The target is a flavodoxin from Lactobacillaceae, a member of a family of small proteins that carry electrons on a flavin cofactor. The site addressed here combines a helical face with neighboring loops, offering a mix of hydrophobic side chains, acidic groups and exposed backbone.

Target sequence: MKTLIAFYSWSGTTKRLANKIHKLIPNSDLLEIKVPDSTFSSDMHKTASIYENQKSIHNLPQILNMPNNVNEYDLIVLGSPVWDWGVSSPVMSFIENISNFRGKVAPFYTSVGNSQRFMEFFHDVSGNLNVIQDFDDAHDDLNEWIKEITNDRS

The binder is a 66-residue minibinder that starts as: MKVTKGEIEFQSEKSYFELYEYDDGSRQLLGRYKNKEEKIDLTKNGPDEELFNAMMDFVRKHRSLQ

Computed backbone of the complex, before any changes:
């Protein structure tokens, strides 16, 4: 099973989790989703305003480092911070850029809150993608989730 | 103690915030919209996403009352 771990991290929290996952899945590729440096602010309140506007007018940031062919992977493990109880705009943009992906997508996210709202949002933006078991960093067991998503029987 | 001030524009209206960060890692968020004000205690040493979501919870709460 060829695996891509792709994530966006604004403050580093999601990046730290992505690195843990990468260590637990041998031979996986790791991709930090990059957007233009000017997309967000270092101030969370300004970043929140930018994000809400991006959603409101559907003006998602450009992904600077998309892989050449996502369909060489069987599994994409896709990580996002929880913003306004939903998917961050860089990850929304990444999802749109993989609309032809034929493999499985396993979401992970970092929050202190309500994971049900996140996955409802994720399903809404993912369209026809084959979304499998998600990982809520606040509530779930990481090792059990890794076993589930990397098992050929999943 | 560190105080950060800011604003969020949502649906063409602004809400104002003050974030108080104390030396022990505790944080308190003060939100204002028109004549409404709310203090929100955040998890000690919690992630930045908690702040994001607390601000947007305040914003959405005070829009739905109009």
């Amino acid at each position: 099973m060829k695996t891509l771990i792709a994530f966006y991290s604004w403050s580093g929290t999601t990046k730290r989790l992505a690195n843990k996952i990468h260590k637990l899945i041998p031979n996986s590729d790791l991709l930090e989703i990059k957007v233009p440096d000017s997309t967000f602010s270092s101030d969370m309140h300004k970043t929140a305003s930018i994000y809400e506007n991006q959603k409101s007018i559907h003006n998602l940031p450009q992904i600077l480092n998309m892989p050449n062919n996502v369909n060489e992977y069987d599994l994409i493990v896709l990580g996002s911070p929880v913003w306004d109880w939903g998917v961050s705009s860089p990850v929304m943009s990444f999802i749109e850029n993989i609309s032809n992906f034929r493999g499985k997508v396993a979401p992970f996210y970092t929050s202190v809150g309500n994971s049900q709202r996140f996955m409802e949002f994720f399903h809404d933006v993912s369209g026809n993608l084959n979304v499998i078991q998600d990982f809520d960093d606040a509530h779930d067991d990481l090792n059990e989730w890794i076993k589930e998503i990397t098992n050929d029987r999943s | 103690m560190k105080v950060t001030k800011g604003e969020i524009e949502f649906q063409s209206e602004k809400s104002y915030f003050e974030l108080y960060e104390y030396d022990d890692g505790s944080r308190q968020l003060l939100g204002r919209y028109k004549n409404k004000e709310e203090k929100i205690d955040l998890t000690k040493n919690g992630p930045d996403e908690e702040l994001f979501n607390a601000m947007m919870d305040f914003v959405r709460k005070h829009r739905s009352l109009q």

Its first strand lies along the target's His45, Ala48, Ser49 and Glu52, while its helix covers Met44 and the loop from Pro81 to Trp85. Each variant is built on the working design, the best one so far, and compared with it. All structures and effects are computed predictions, with no experiment to confirm them.

## Methionine at position 57

What does Asp57→Met do in the binder's helix? Predicted affinity falls sharply, and the starting design stays. Asp57 rests against the target's Trp85 and hydrogen bonds to it. Methionine is a poor acceptor, so losing that bond is a plausible cause, though the variant cannot be placed reliably enough to check.

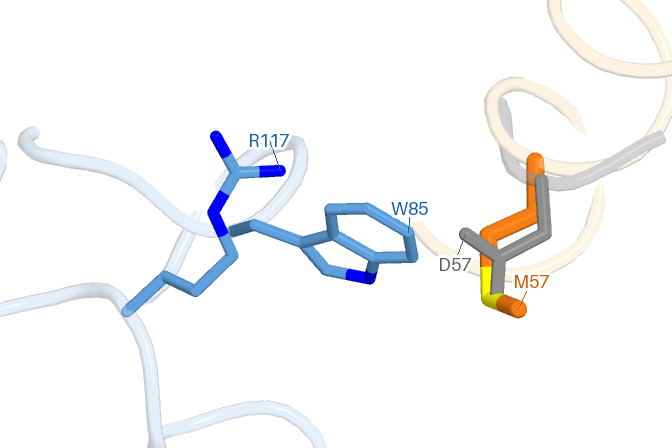
Asp57→Met near the target's Trp85 and Arg117, with the old side chain gray, the new one orange and target residues blue. The close-ups each come from a single predicted structure, whose polar contacts are dashed; the discussion ignores those that don't recur across predictions.

## A charge reversal and an amide

How does the binder fare with Glu9→Lys/Met56→Asn? It ranks far lower, with no dependable binding geometry. Glu9, on the first strand, makes a backbone hydrogen bond with the target's Ser49, while Met56 reaches from the helix to the target's Glu52 and Asp84. Shorter, polar asparagine may not fill that space, but the charge reversal could also be responsible.

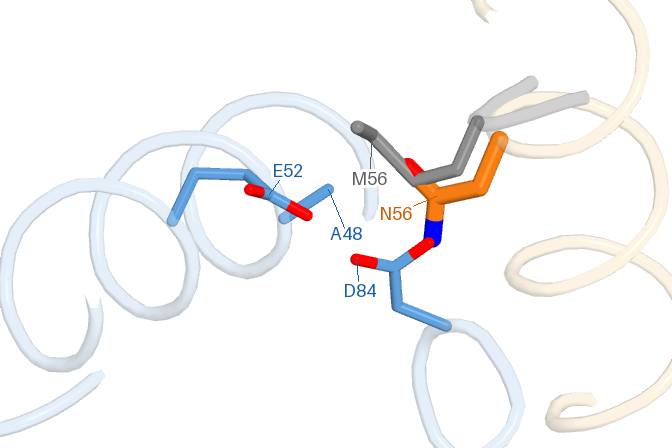
Met56→Asn beside the target's Ala48, Glu52 and Asp84.

## Staying within chemical families

Does the helix benefit from Met55→Ile/Arg60→Lys? The pair is expected to reduce affinity greatly. Met55 lies against the target's Met44 and His45, and Arg60 forms salt bridges with its Glu52 and Asp84. The new contacts are uncertain, but isoleucine branches near the backbone and lysine has less reach than arginine, so either could spoil the fit.

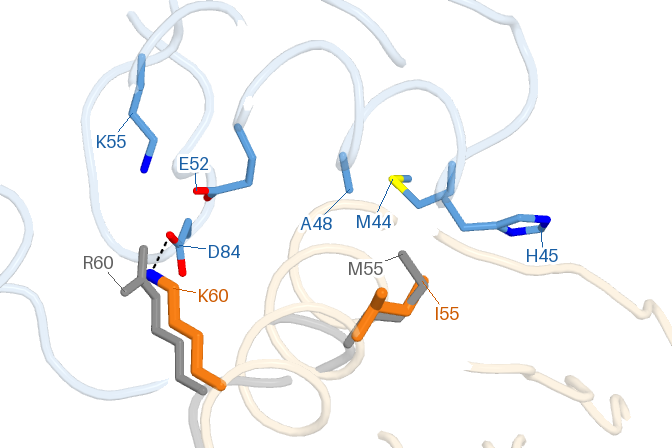
Met55→Ile/Arg60→Lys among the target's Met44, His45, Glu52 and Asp84.

## Serine on the first strand

What follows from Glu7→Ser alone? The variant ranks far lower, and its position on the target becomes unclear. The binder's Glu7 only grazes the target's His45 and Ser49, so direct contacts do not explain a loss this large.

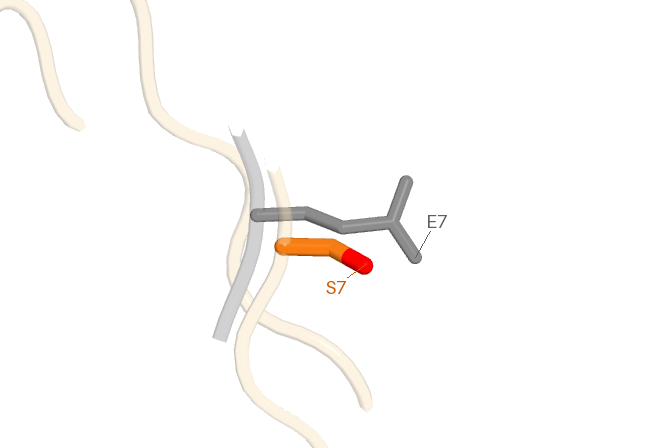
Glu7→Ser on the binder, with no target residue near enough to show.

## Proline at position 48

Does Asp48→Pro suit the start of the binder's helix? Predicted affinity rises, and Pro48 joins the working design. Aspartate touches the target's Trp10, Ser11 and Met44, whereas proline keeps only Ser11. The benefit may therefore come from the backbone: proline's ring restricts motion and often fits well in a helix's first turn, where no backbone amide hydrogen is needed.

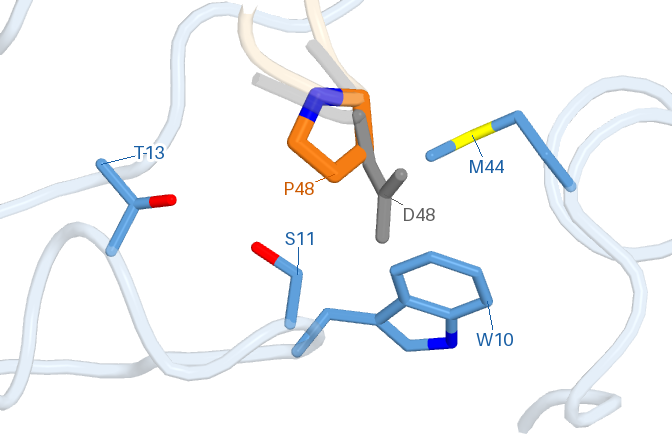
Asp48→Pro next to the target's Trp10, Ser11, Thr13 and Met44.

## Two hydroxyl groups

What happens with Glu7→Ser/Phe52→Tyr? The result ranks far below the working design and yields no trustworthy complex. The binder's Phe52 nestles among the target's Met44, Thr47, Ala48, Tyr51, Trp83 and Asp84, where an added hydroxyl might be hard to accommodate. However, Glu7→Ser already carries a large penalty alone, so tyrosine's share is unknown.

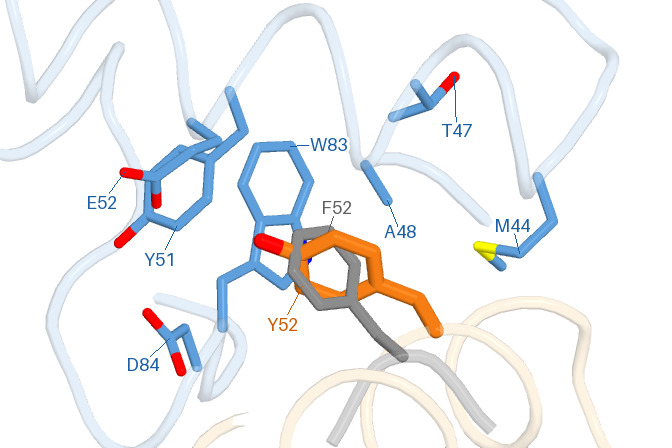
Phe52→Tyr amid the target's Met44, Ala48, Tyr51 and Trp83.

## A ring at position 53

Is Asn53→Tyr a useful change to the binder's helix? It brings a steep fall in predicted affinity. Asn53 hydrogen bonds to the backbone of the target's Asp84 and Trp85, a job suited to a compact amide. Tyrosine's placement is unresolved, but its ring is probably too bulky to reproduce those bonds.

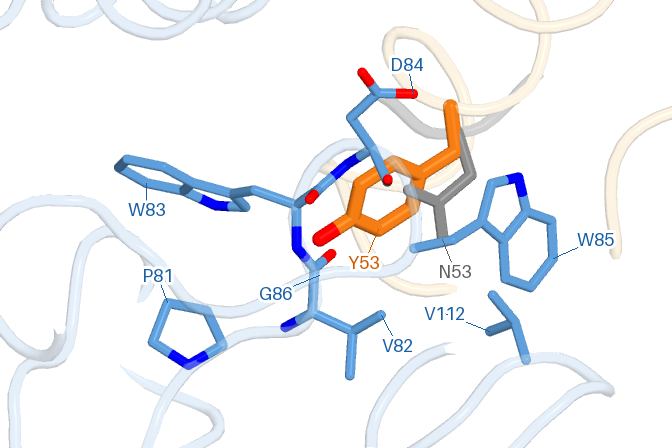
Asn53→Tyr overlaid on the working design's pose, near the target's Asp84, Trp85 and Val112.

## Methionine and tyrosine together

Where does Ile8→Met/Glu50→Tyr rank? About level, so the working design is unchanged. On the strand, Met8 keeps the target's Ala48 and trades His45 for Ser49. On the helix, Tyr50 meets the target's Val112 just as glutamate does, while the binder's Phe52 loses touch with the target's Thr47. Contacts seem to shift without a net gain.

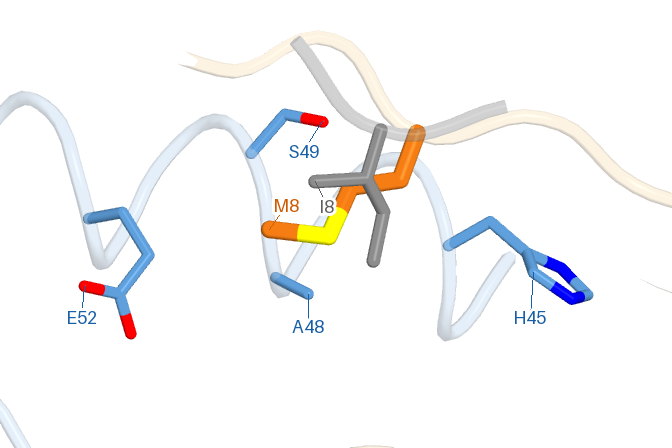
Ile8→Met alongside the target's His45, Ala48, Ser49 and Glu52.

## Exchanging two phenylalanines

How does Phe10→Leu/Phe52→Tyr compare? It is expected to reduce affinity substantially, and no clear arrangement on the target emerges. Leucine removes the strand's ring against the target's Glu52, while tyrosine adds a polar group to the helix's largely hydrophobic anchor. Both variants with Tyr52 fare badly, though neither isolates it.

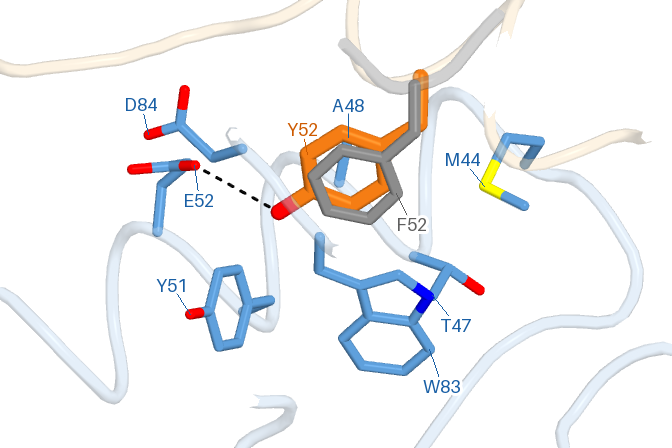
Phe52→Tyr with the target's Met44, Thr47, Tyr51, Trp83 and Asp84.

## Leucine and methionine in the helix

What is the effect of Met55→Leu/Asp57→Met? Predicted affinity drops a long way. Leu55 preserves contact with the target's Met44 and His45, but Met57 only brushes Trp85 and loses the hydrogen bond. Nearby, the binder's Asn53 shifts a backbone bond from the target's Trp85 to Val82, and packing against the target's Pro81 and Asp84 thins. Given its earlier result alone, Asp57→Met is the likelier cause.

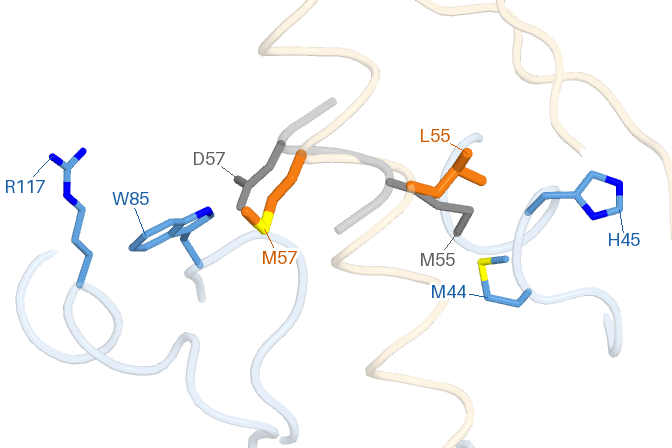
Met55→Leu/Asp57→Met near the target's Met44, His45, Trp85 and Arg117.

## A shorter acid

Does trimming one carbon with Glu49→Asp matter? Yes, the variant ranks much lower. Glu49 extends from the binder's helix to the target's Pro81, while aspartate leaves the complex poorly defined. Since the charge is unchanged, reach or glutamate's greater preference for helices may be what counts.

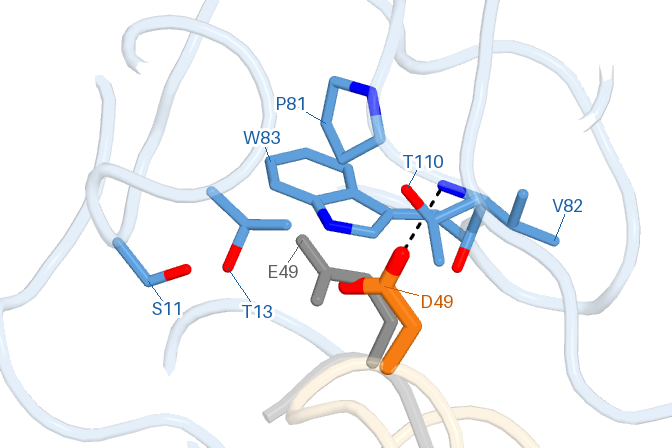
Glu49→Asp by the target's Ser11, Thr13, Pro81 and Val82.

## Valine at 8, leucine at 63

What comes of Ile8→Val/Arg63→Leu? The pair is expected to enhance affinity, and both replacements are carried forward. Val8, well suited to a strand, keeps the target's His45 but gives up Ala48. Position 63 in the helix has no lasting target contact either way, and the binder's Asp57 now sits near the target's like-charged Asp84. These contacts do not account for the gain.

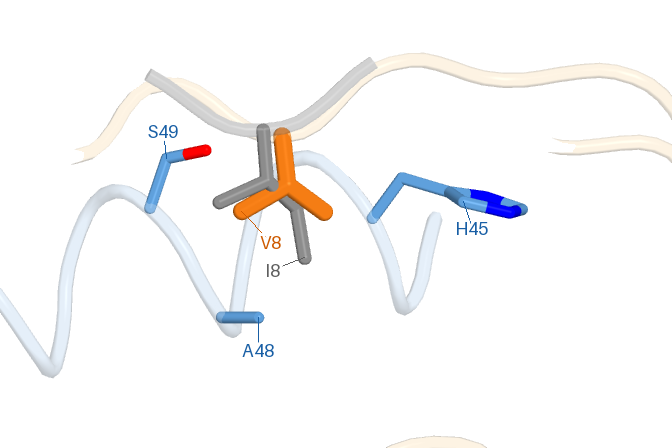
Ile8→Val facing the target's His45, Ala48 and Ser49.

## Valine at 10, histidine at 60

How does the binder respond to Phe10→Val/Arg60→His? It ranks higher and becomes the working design. Val10 still meets the target's Glu52, and Val8 picks up the target's Ala48. His60 replaces arginine's salt bridges to the target's Glu52 and Asp84 with a hydrogen bond to Asp84. Being mostly neutral, it may avoid repulsion from the target's Lys55, although either replacement could supply the benefit.

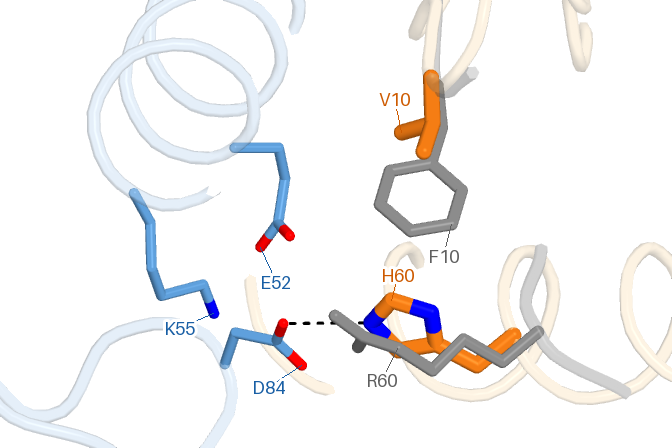
Phe10→Val/Arg60→His around the target's Glu52, Lys55 and Asp84.

## Different rings in the helix

Can Phe52→His/Met55→Trp improve the fit? Predicted affinity falls steeply, and the binder finds no convincing placement. Histidine puts a smaller, more polar ring where Phe52 meets the target's Met44, Tyr51 and Trp83. Tryptophan adds rigid bulk where flexible Met55 lies on the target's Met44 and His45. Either could disrupt the packing.

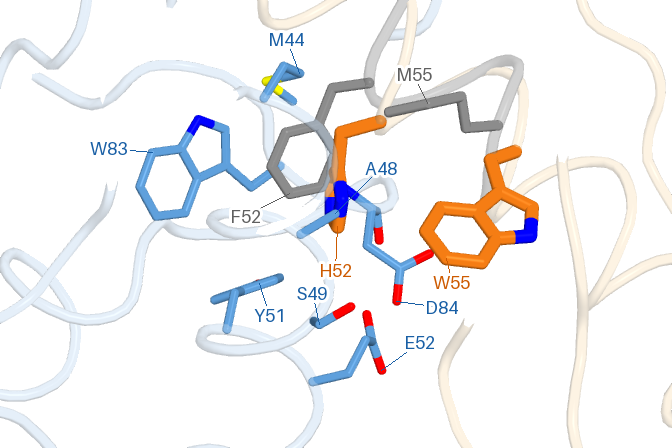
Phe52→His/Met55→Trp among the target's Met44, Ala48, Tyr51 and Trp83.

## Phenylalanine at 15, arginine at 60

What does Ser15→Phe/His60→Arg bring? The variant ranks lower. Position 15, on the binder's second strand, makes no consistent target contact before or after. Arg60 turns the hydrogen bond with the target's Asp84 into a salt bridge, but also approaches the target's Arg117, and that repulsion may outweigh the attraction.

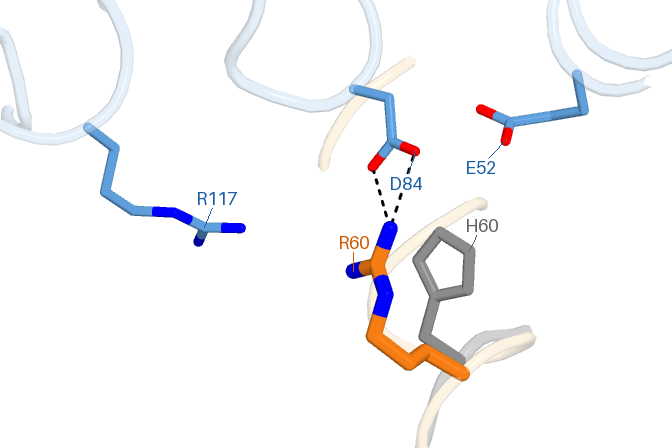
His60→Arg near the target's Glu52, Asp84 and Arg117.

## Exchanging neighboring glutamates

How does the helix take Glu49→Arg/Glu50→Ile? A large reduction in affinity is expected. In the working design, Glu49 hydrogen bonds to the target's Ser11 and touches Pro81, while Glu50 leans on the target's Val112. The new geometry is unreliable, but arginine cannot take over glutamate's role as an acceptor, and isoleucine may contribute to the loss too.

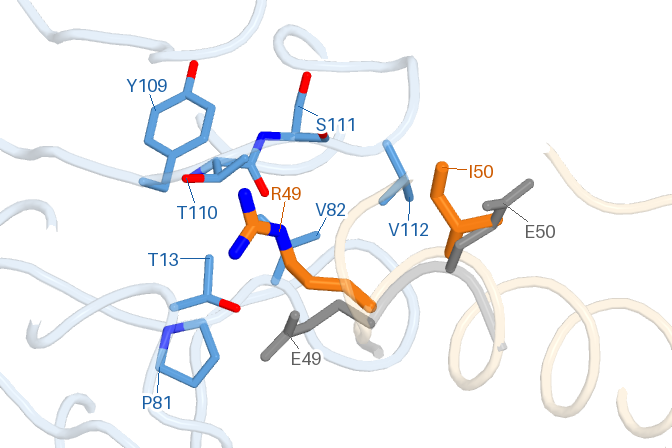
Glu49→Arg/Glu50→Ile overlaid on the working design's pose, near the target's Thr13, Pro81, Val82 and Val112.

## Valine at 15, arginine at 60

Which way does Ser15→Val/His60→Arg move the design? Predicted affinity falls, so Ser15 and His60 stay. Val15 has no steady partner, and Arg60 bridges to the target's Asp84 while sitting near its Lys55 and Arg117. Some packing on the target's Met44, Ala48 and Val112 also disappears. Two losses with arginine point toward charge repulsion, though both variants also replace Ser15.

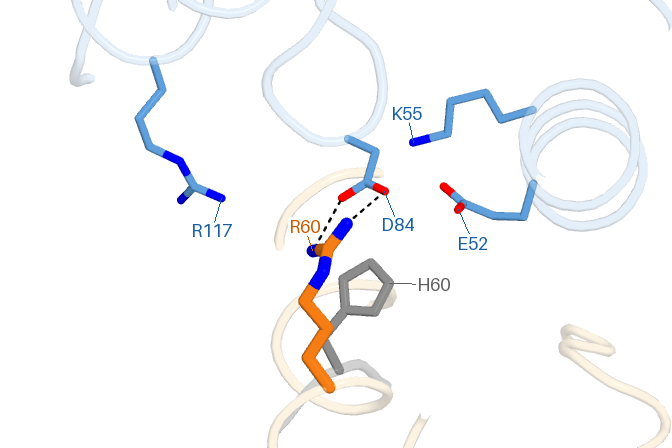
His60→Arg with the target's Glu52, Lys55, Asp84 and Arg117.

## Arginine on the first strand

What if Glu7→Arg reverses a charge on the binder's strand? The variant ranks far lower. Both side chains merely skim the target's His45, Lys46 and Ser49, and the binder's Asn53 loses contact with the target's Val112. Since serine also fares badly here, glutamate may offer a longer-range attraction to Lys46 or support the binder's fold, but the contacts leave this open.

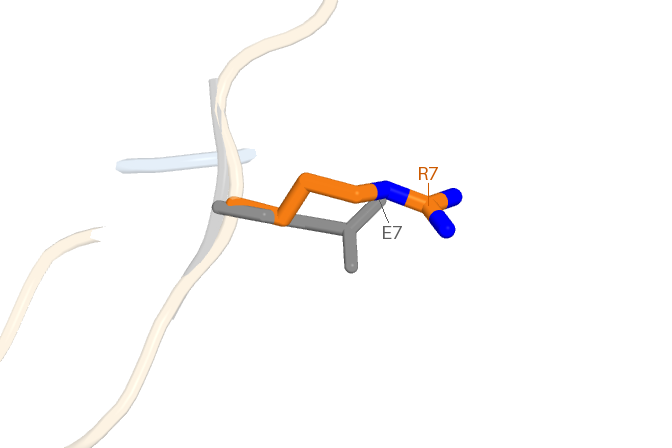
Glu7→Arg on the binder, with no target residue close enough to draw.

## What this flavodoxin wants from a binder

The best design carries Ile8→Val/Phe10→Val/Asp48→Pro/Arg60→His/Arg63→Leu. It ranks far higher than the start, and its interface is predicted with confidence.

Its sequence is: MKVTKGEVEVQSEKSYFELYEYDDGSRQLLGRYKNKEEKIDLTKNGPPEELFNAMMDFVHKHLSLQ

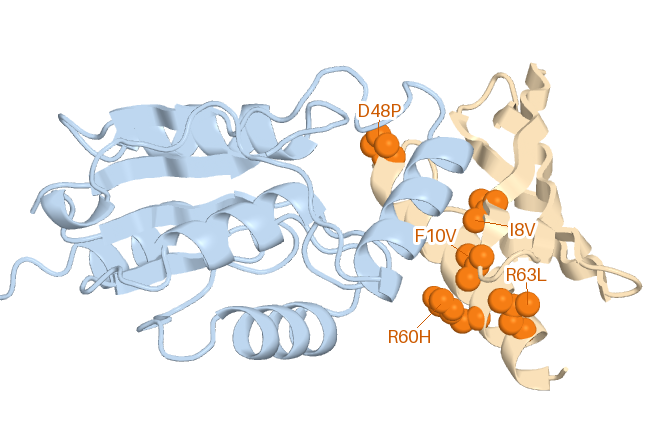
The final complex, with the target pale blue, the binder pale orange and side chains that differ from the start as orange spheres.

The predictions favor a binder helix with a hydrophobic center. Phe52 sits among the target's Met44, Ala48, Tyr51 and Trp83, flanked by the binder's Leu51, Met55 and Met56. Around this center, they favor polar side chains of the appropriate length: Glu49 for the target's Ser11, Asn53 for the backbone of its Asp84 and Trp85, and Asp57 for Trp85. Proline is preferred at binder position 48, where the helix begins.

Paired replacements give more tentative support to histidine at binder position 60, which reaches the target's Asp84 without bringing a full positive charge near Lys55 and Arg117. The same caution applies to the binder's Leu63 and its compact valines at 8 and 10, on either side of the backbone bond to the target's Ser49.

The computed rankings argue against shortening the binder's Glu49, putting a large ring at 53, making 57 hydrophobic or removing the acid at 7, despite its slight contact. Every variant that alters Phe52, Met55 or Met56 also ranks far lower, always alongside another replacement, so the predictions favor leaving that center intact.